# Nanobody changes at the surface of a Hoeflea sulfurtransferase

The binder, a nanobody, covered a patch of helices and adjoining loops on a rhodanese-related sulfurtransferase from Hoeflea. This surface mixed aromatic and other nonpolar side chains with several arginines. All structures and outcomes were computed with a predictive model, and none was measured.

Target sequence: MYWKQTRRQFLGAAAMLMITPHPAAASGLRDVTPRDAYEALETDPSIVVLDIRTPFEFKRGHIEGAINIDFYAKDFADRIMALEPGRTYVMYCHAGGRSHALMRAFTRTDFKDVMHIPAGFSGWRRERLPYVR

Starting nanobody: QVQLQESGGGLVQAGGSLRLSCAASGSISRFDEVGWYRQAPGKEREFVAGILAGGLTDYADSVKGRFTISRDNDTVYLQMNSLKPEDTAVYYCAAARYDNYSSDSEFQYWGQGTQVTVSS

Co-folded model of the target and the binder:
């Protein structure tokens, strides 16, 4: 129950209606849905949003406040390793491939608290969550 | 079709060094990740080191501080220093390109492997 897409069987018996557990405040390296990431960002403005897409992708739309560190840039490694490892991050690429590779690398670093959006910015858009240009 | 070719394996005394190379039938720089795996007899294949397109490296704990992965435009290298008998294995190069429309991050391309033997 690590991370997951939205389930359609929300329903509704009122006595059993409970706020579903969300990993918004959890720590560790973990996958989250776009909506769970959005809710975490709404609750905690100190979360750093990391967009590892190209500048071209970033300029076409990104999560507000995101830092863009291009996965393909010559300085990618230096910029990633310059990040504060004690901070909480939301991290994404377009559809999950690049961001999964970075999460794998993070398992062997001092980064402790990363919410990865495997659905990426494409999933963020599909959920109609807000973004900026 | 992409093919990976390892080289640089061989026999070395404990405490010695080897450098493995991995070349692709095209440019190695077109891959999003290149990694080294190893498999000793009777054991499961295990991760050794990886390098992302942007140069970020990662190492298994058992080799950290002794092995260094690096790349140029054509080749990915694994410099192996302070070798121990437990480093004896077949070493495989693996590479991935990530589909922008998929979350799949598995390595799609594998070399044939190169034998590293560390004698005591």
């Amino acid at each position: 129950m690590y991370w997951k897409q939205t389930r359609r069987q929300f329903l509704g018996a009122a006595a059993m209606l409970m706020i579903t557990p969300h990993p918004a405040a959890a720590s560790g390296l973990r996958d989250v849905t776009p909506r769970d990431a959005y809710e975490a960002l709404e609750t905690d403005p100190s979360i750093v949003v990391l967009d590892i897409r190209t500048p071209f992708e970033f300029k076409r739309g990104h999560i507000e406040g995101a830092i863009n560190i291009d996965f393909y840039a010559k300085d990618f490694a230096d910029r990633i390793m310059a990040l504060e490892p004690g901070r909480t991050y939301v991290m994404y690429c377009h559809a999950g491939g690049r961001s999964h590779a970075l999460m794998r690398a993070f398992t062997r670093t001092d980064f402790k608290d990363v919410m990865h959006i495997p659905a990426g910015f494409s999933g963020w858009r599909r959920e109609r969550l807000p973004y900026v240009r | 079709q992409v093919q990976l070719q390892e080289s640089g394996g061989g026999l070395v005394q404990a405490g010695g060094s080897l450098r493995l190379s991995c070349a692709a039938s095209g440019s190695i720089s077109r891959f999003d990740e290149v990694g080294w795996y190893r498999q000793a007899p009777g054991k499961e294949r295990e991760f050794v080191a990886g390098i992302l397109a942007g140069g970020l490296t990662d190492y298994a704990d058992s080799v950290k501080g002794r092995f260094t992965i690096s790349r140029d435009n054509d080749t990915v290298y694994l410099q192996m220093n302070s070798l121990k008998p437990e480093d004896t294995a077949v070493y495989y190069c693996a590479a991935a390109r990530y589909d922008n429309y998929s979350s799949d991050s598995e390595f799609q391309y594998w070399g044939q492997g190169t034998q590293v033997t560390v004698s005591s």

Positions are numbered sequentially along each chain, not by an antibody scheme. Each trial was built on and compared with the reference, the best design up to that point.

## Trial 1

N was changed to H at position 100 in CDR3, where asparagine had only grazed target H94, A95 and R98. The binder was predicted to bind about as tightly as the reference, which was retained. Histidine packed on target R98 while binder Y98 lost its contact there, so gains and losses may have cancelled.

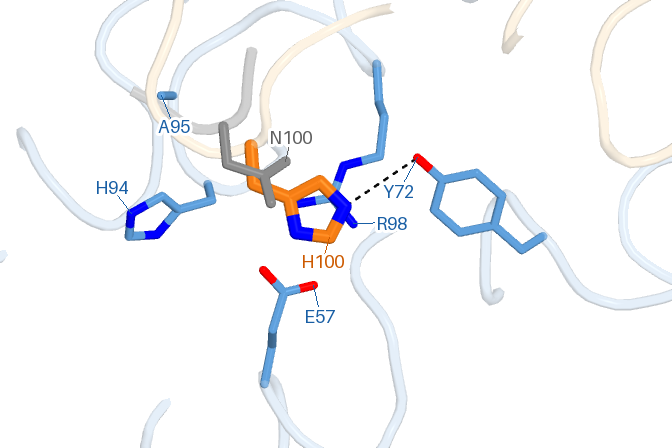
N to H at position 100 (old side chain gray, new orange), with target residues including H94, A95 and R98 in blue. These views use one predicted model apiece and draw its polar contacts as dashes; a bond that most other predictions lack is treated as absent in the text.

## Trial 2

Y was changed to R at position 59 in CDR2, a site in marginal contact with target R108. The variant performed on par with the reference in the prediction and was not kept. Arginine made equally little contact, suggesting a peripheral position.

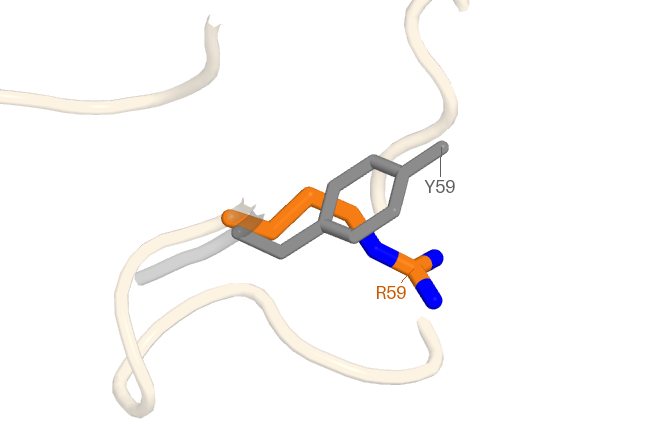
Y to R at position 59, with no target residue near enough to draw.

## Trial 3

D was changed to L at position 32 in CDR1, where aspartate had packed against and hydrogen-bonded to target Y72. Modelled in the complex, the variant appeared to be a stronger binder and became the reference.

Leucine lay against target F71, Y72, G97 and R98. Binder L52 reached target L102, and binder D99 gained a backbone hydrogen bond to target G97 and a salt bridge to R98, although binder Y98 lost its packing. A nonpolar side chain probably suited the two aromatic rings better than a carboxylate, which is costly to strip of water.

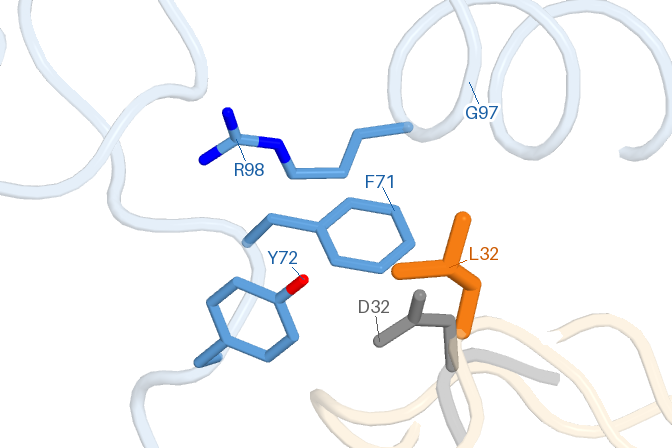
D to L at position 32, with target F71, Y72, G97 and R98.

## Trial 4

Four changes were combined: G to W at position 55, L to W at 56, D to Y at 99 and N to Q at 100. Binder L56 had packed on target F76, A77 and M81, and D99 had bonded to target G97 and R98; the other two made little contact. Predicted binding was much weaker, and the reference stood. No reliable pose emerged. Adjacent tryptophans may have crowded CDR2, but no single change could be blamed.

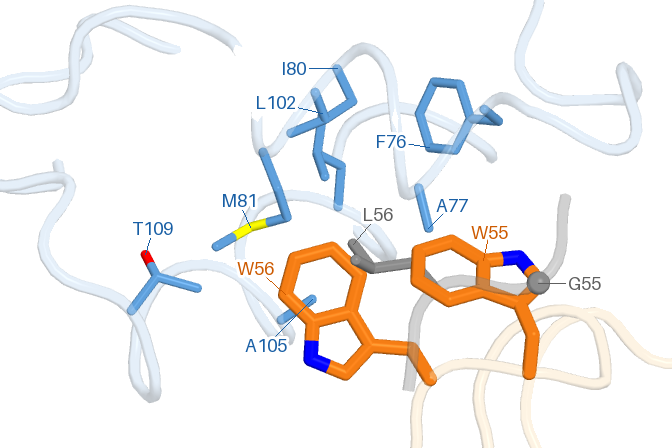
G to W at position 55 and L to W at 56, with target F76, A77, I80 and M81.

## Trial 5

L was changed to F at position 32, replacing the leucine against target F71, Y72, G97 and R98. The variant performed far worse than the reference in the model and was dropped. It could not be placed with confidence, suggesting that this site favored a nonpolar group but could not accommodate a rigid ring.

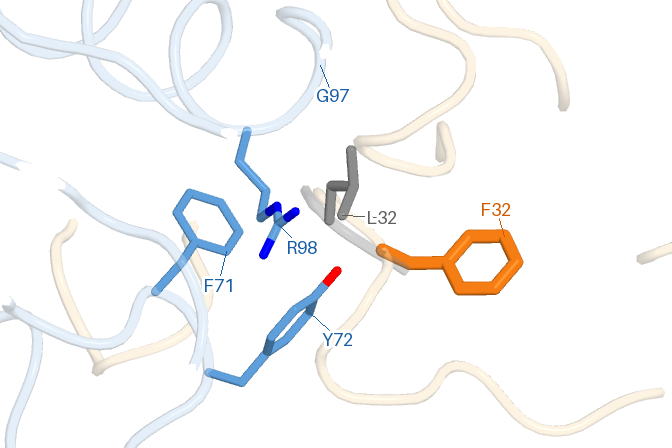
L to F at position 32, overlaid on the earlier pose, with target F71, Y72, G97 and R98.

## Trial 6

L was changed to F at position 56 in CDR2, where leucine had rested on target F76, A77 and M81. The modelled variant seemed a weaker binder and was set aside. Phenylalanine kept those contacts and added target I80, A105 and T109, so the contacts did not explain the decline.

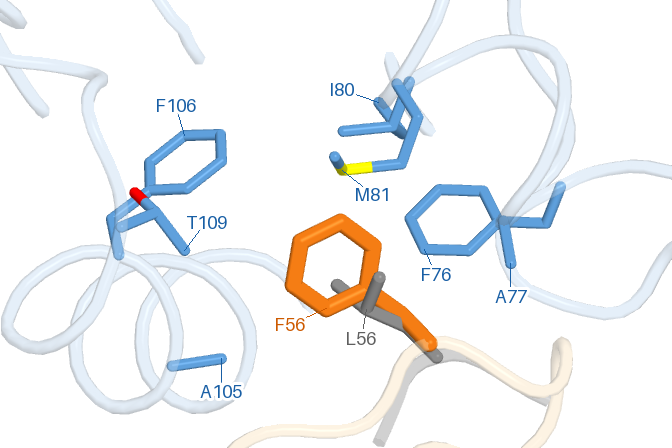
L to F at position 56, with target F76, A77, I80, M81, A105 and T109.

## Trial 7

The changes were L to D at position 32, L to F at 56, N to S at 100 and S to P at 103. The leucines had occupied the target's F71/Y72 and F76/M81 patches, respectively, while the two CDR3 residues had little or no contact. The binder was expected to bind much less tightly, and the reference was retained.

The pose shifted. D32 regained its hydrogen bond to target Y72 but lacked leucine's contacts with G97 and R98, and binder F47, L52 and D58 each lost a packing contact. Given trial 3, the aspartate probably contributed to the loss.

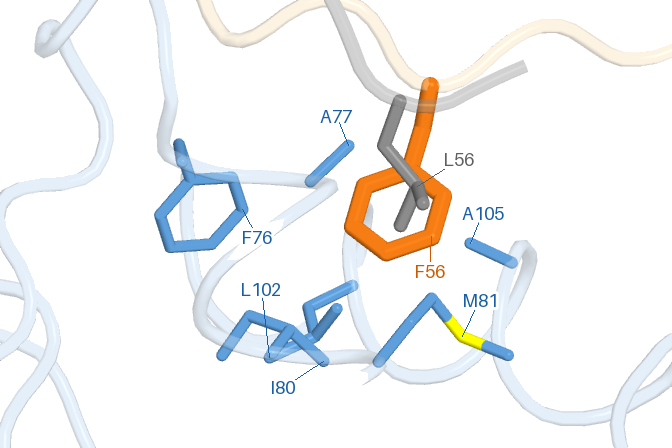
L to F at position 56, with target F76, A77, I80, M81, L102 and A105.

## Trial 8

This trial combined L to E at position 56, Y to F at 59, N to D at 100 and E to R at 106. Binder L56 had lain on the target's F76/M81 patch and E106 had formed a salt bridge with target R104; the others were marginal. Computed performance fell far below the reference, which stood. No dependable pose was found. A charge on a nonpolar patch and an arginine facing another arginine were both plausible causes, though neither was isolated.

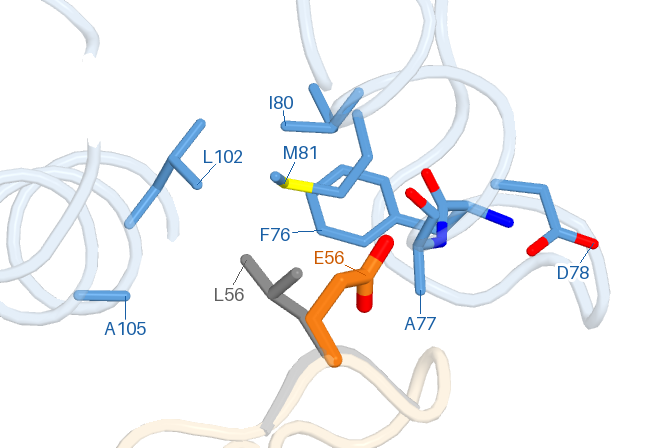
L to E at position 56, overlaid on the earlier pose, with target F76, A77, I80 and M81.

## Trial 9

A was changed to P at position 53, and Y to F at 101. The alanine had packed on target F71 and Y72, and the tyrosine on target G96 and H100. In the modelled complex the variant appeared weaker, and it was not kept.

The binder settled differently, with P53 retaining only target F71 and F101 moving to target H94. Despite new contacts elsewhere, binder L32 lost target F71, Y72 and G97, which may account for the decline.

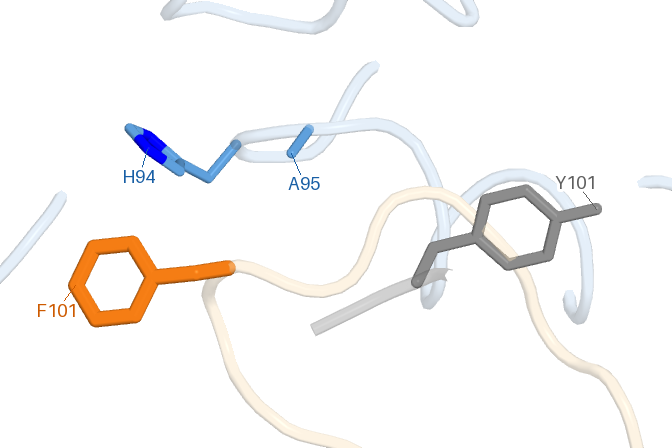
Y to F at position 101, with the old binder overlaid on the new pose, beside target H94 and A95.

## Trial 10

The changes were L to F at position 56, Y to S at 98, N to S at 100 and S to P at 103. Binder L56 had packed on target F76, A77 and M81, while the three CDR3 residues had touched the target lightly or not at all. Predicted binding was tighter, and all four changes entered the reference.

F56 made the same contacts as in trial 6, and the CDR3 replacements hardly met the target. Because F56 alone had been unfavorable, the gain presumably depended on the CDR3 changes, perhaps through loop shape or proline's stiffness.

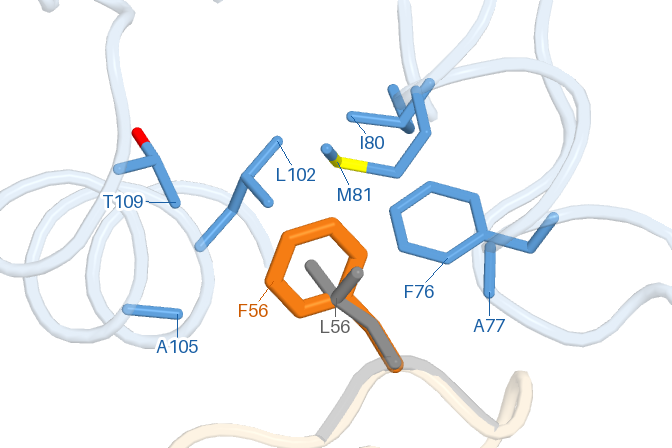
L to F at position 56, with target F76, A77, I80, M81, A105 and T109.

## Trial 11

D was changed to M at position 99, and S to N at 105. The aspartate had made a backbone hydrogen bond to target G97 and a salt bridge to R98; the serine had no stable contact. The variant outperformed the reference in the prediction and replaced it.

Methionine kept the backbone bond and packed on target R98, plausibly along its nonpolar stem, while binder N105 had no stable contact. Binder Y101 gained a hydrogen bond to target D31 and packing on H116. The salt bridge seemed dispensable, although the two changes were not separated.

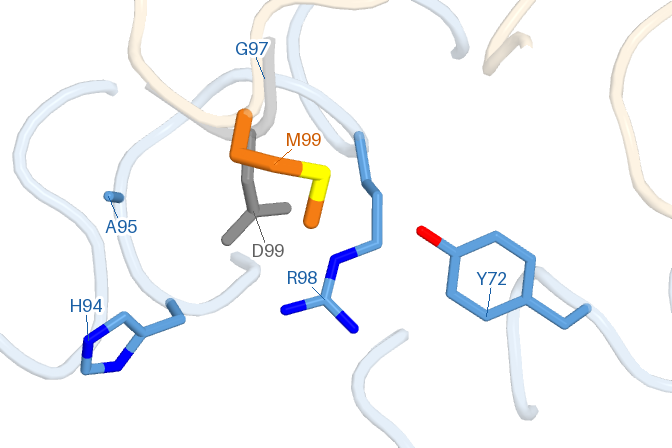
D to M at position 99, with target Y72, H94, A95, G97 and R98.

## Trial 12

S was changed to Y at position 98, where serine had just brushed target G97. The modelled variant seemed a far weaker binder and was discarded. Tyrosine gained no contact, while binder M99 lost its packing on target R98 and binder E106 lost target H100. The large ring probably disturbed CDR3, suggesting that serine had contributed in trial 10.

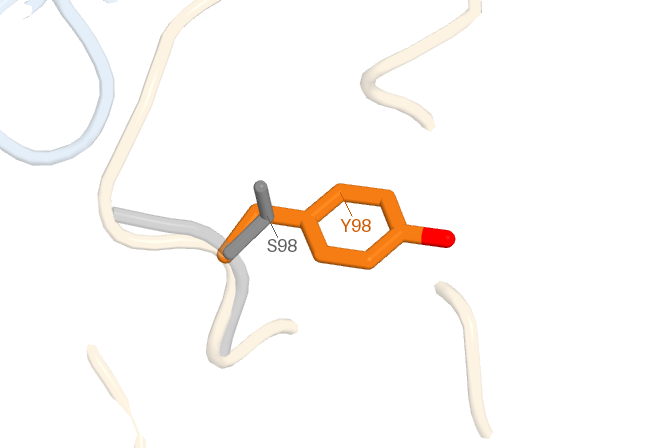
S to Y at position 98, with no target residue near enough to draw.

## Trial 13

Y was changed to F at position 101. Tyrosine had hydrogen-bonded to target D31 and the A95 backbone, and packed on G96, H100, H116 and P118. Binding was predicted to be much weaker, so the reference stood.

Phenylalanine packed only on target G97. Binder M99 lost its hold on target G97 and R98, and binder E106 lost its hydrogen bond to target H100. Since only a hydroxyl had been removed, that group probably anchored the loop through target D31.

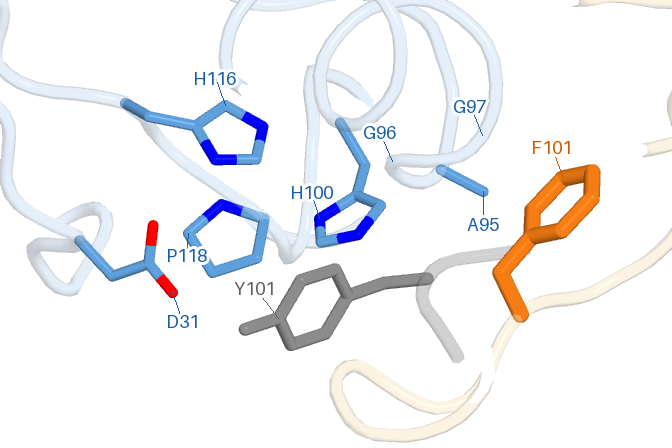
Y to F at position 101, with target D31, A95, G96, H100, H116 and P118.

## Trial 14

The changes were L to T at position 32, G to A at 54, D to E at 58 and Y to F at 101. The old residues had, respectively, packed on target F71 and Y72, bonded to the F71 backbone, paired with R108 and bonded to D31. The variant performed far worse in the model and was dropped. Its pose was unresolved. F101 alone had caused a large loss, so the other changes could not be judged.

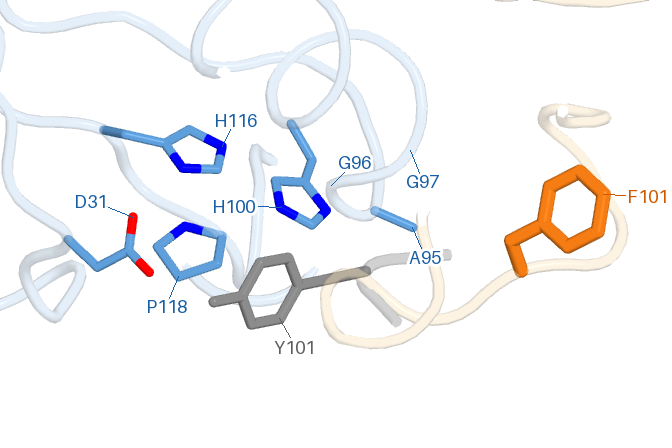
Y to F at position 101, overlaid on the earlier pose, with target D31, A95, H100 and H116.

## Trial 15

This trial combined G to F at position 55, F to V at 56, Y to S at 59 and P to N at 103. Binder F56 had spanned the target's F76/M81 patch, while the others made only glancing contact. The variant appeared a far weaker binder when modelled and was not kept. No trustworthy pose was obtained. Valine may have underfilled the patch, or replacing glycine may have strained CDR2.

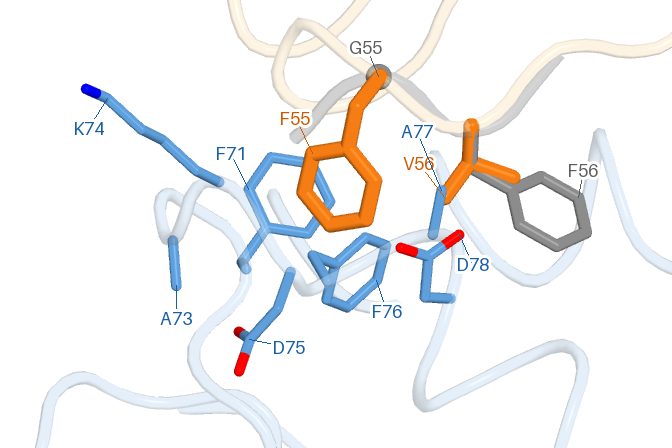
G to F at position 55 and F to V at 56, overlaid on the earlier pose, with target F71, F76 and A77.

## Final design and target preferences

The best design came from trial 11 and carried L32, F56, S98, M99, S100, P103 and N105. It had a confidently modelled interface and was predicted to bind far better than the starting nanobody.

Final nanobody: QVQLQESGGGLVQAGGSLRLSCAASGSISRFLEVGWYRQAPGKEREFVAGILAGGFTDYADSVKGRFTISRDNDTVYLQMNSLKPEDTAVYYCAAARSMSYSPDNEFQYWGQGTQVTVSS

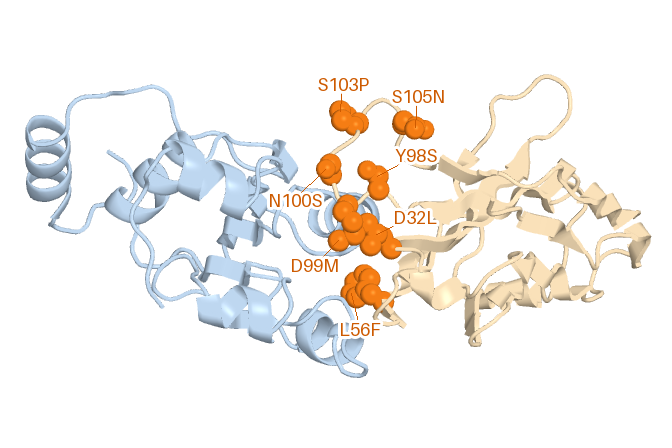
The final complex, with the target pale blue, the binder pale orange and side chains differing from the start as orange spheres.

The predictions favored a medium-sized aliphatic residue at binder position 32 against target F71 and Y72, flanked by binder L52, A53 and G54. Position 56 suited a hydrophobic side chain on the target's F76/M81 patch, with phenylalanine retained only alongside CDR3 changes. Within CDR3, the preferred combination was a small serine at 98, methionine at 99 against target R98, and tyrosine at 101 reaching target D31. Acidic binder residues met the target's other arginines, E33 and E106 at R104 and D58 at R108, although none was tested alone.

The predictions argued against aspartate or phenylalanine at binder position 32, restoring tyrosine at 98 and removing the hydroxyl at 101. Bulky residues at 55, a charge at 56 and charge reversal at 106 were also suspect, but appeared only in combinations.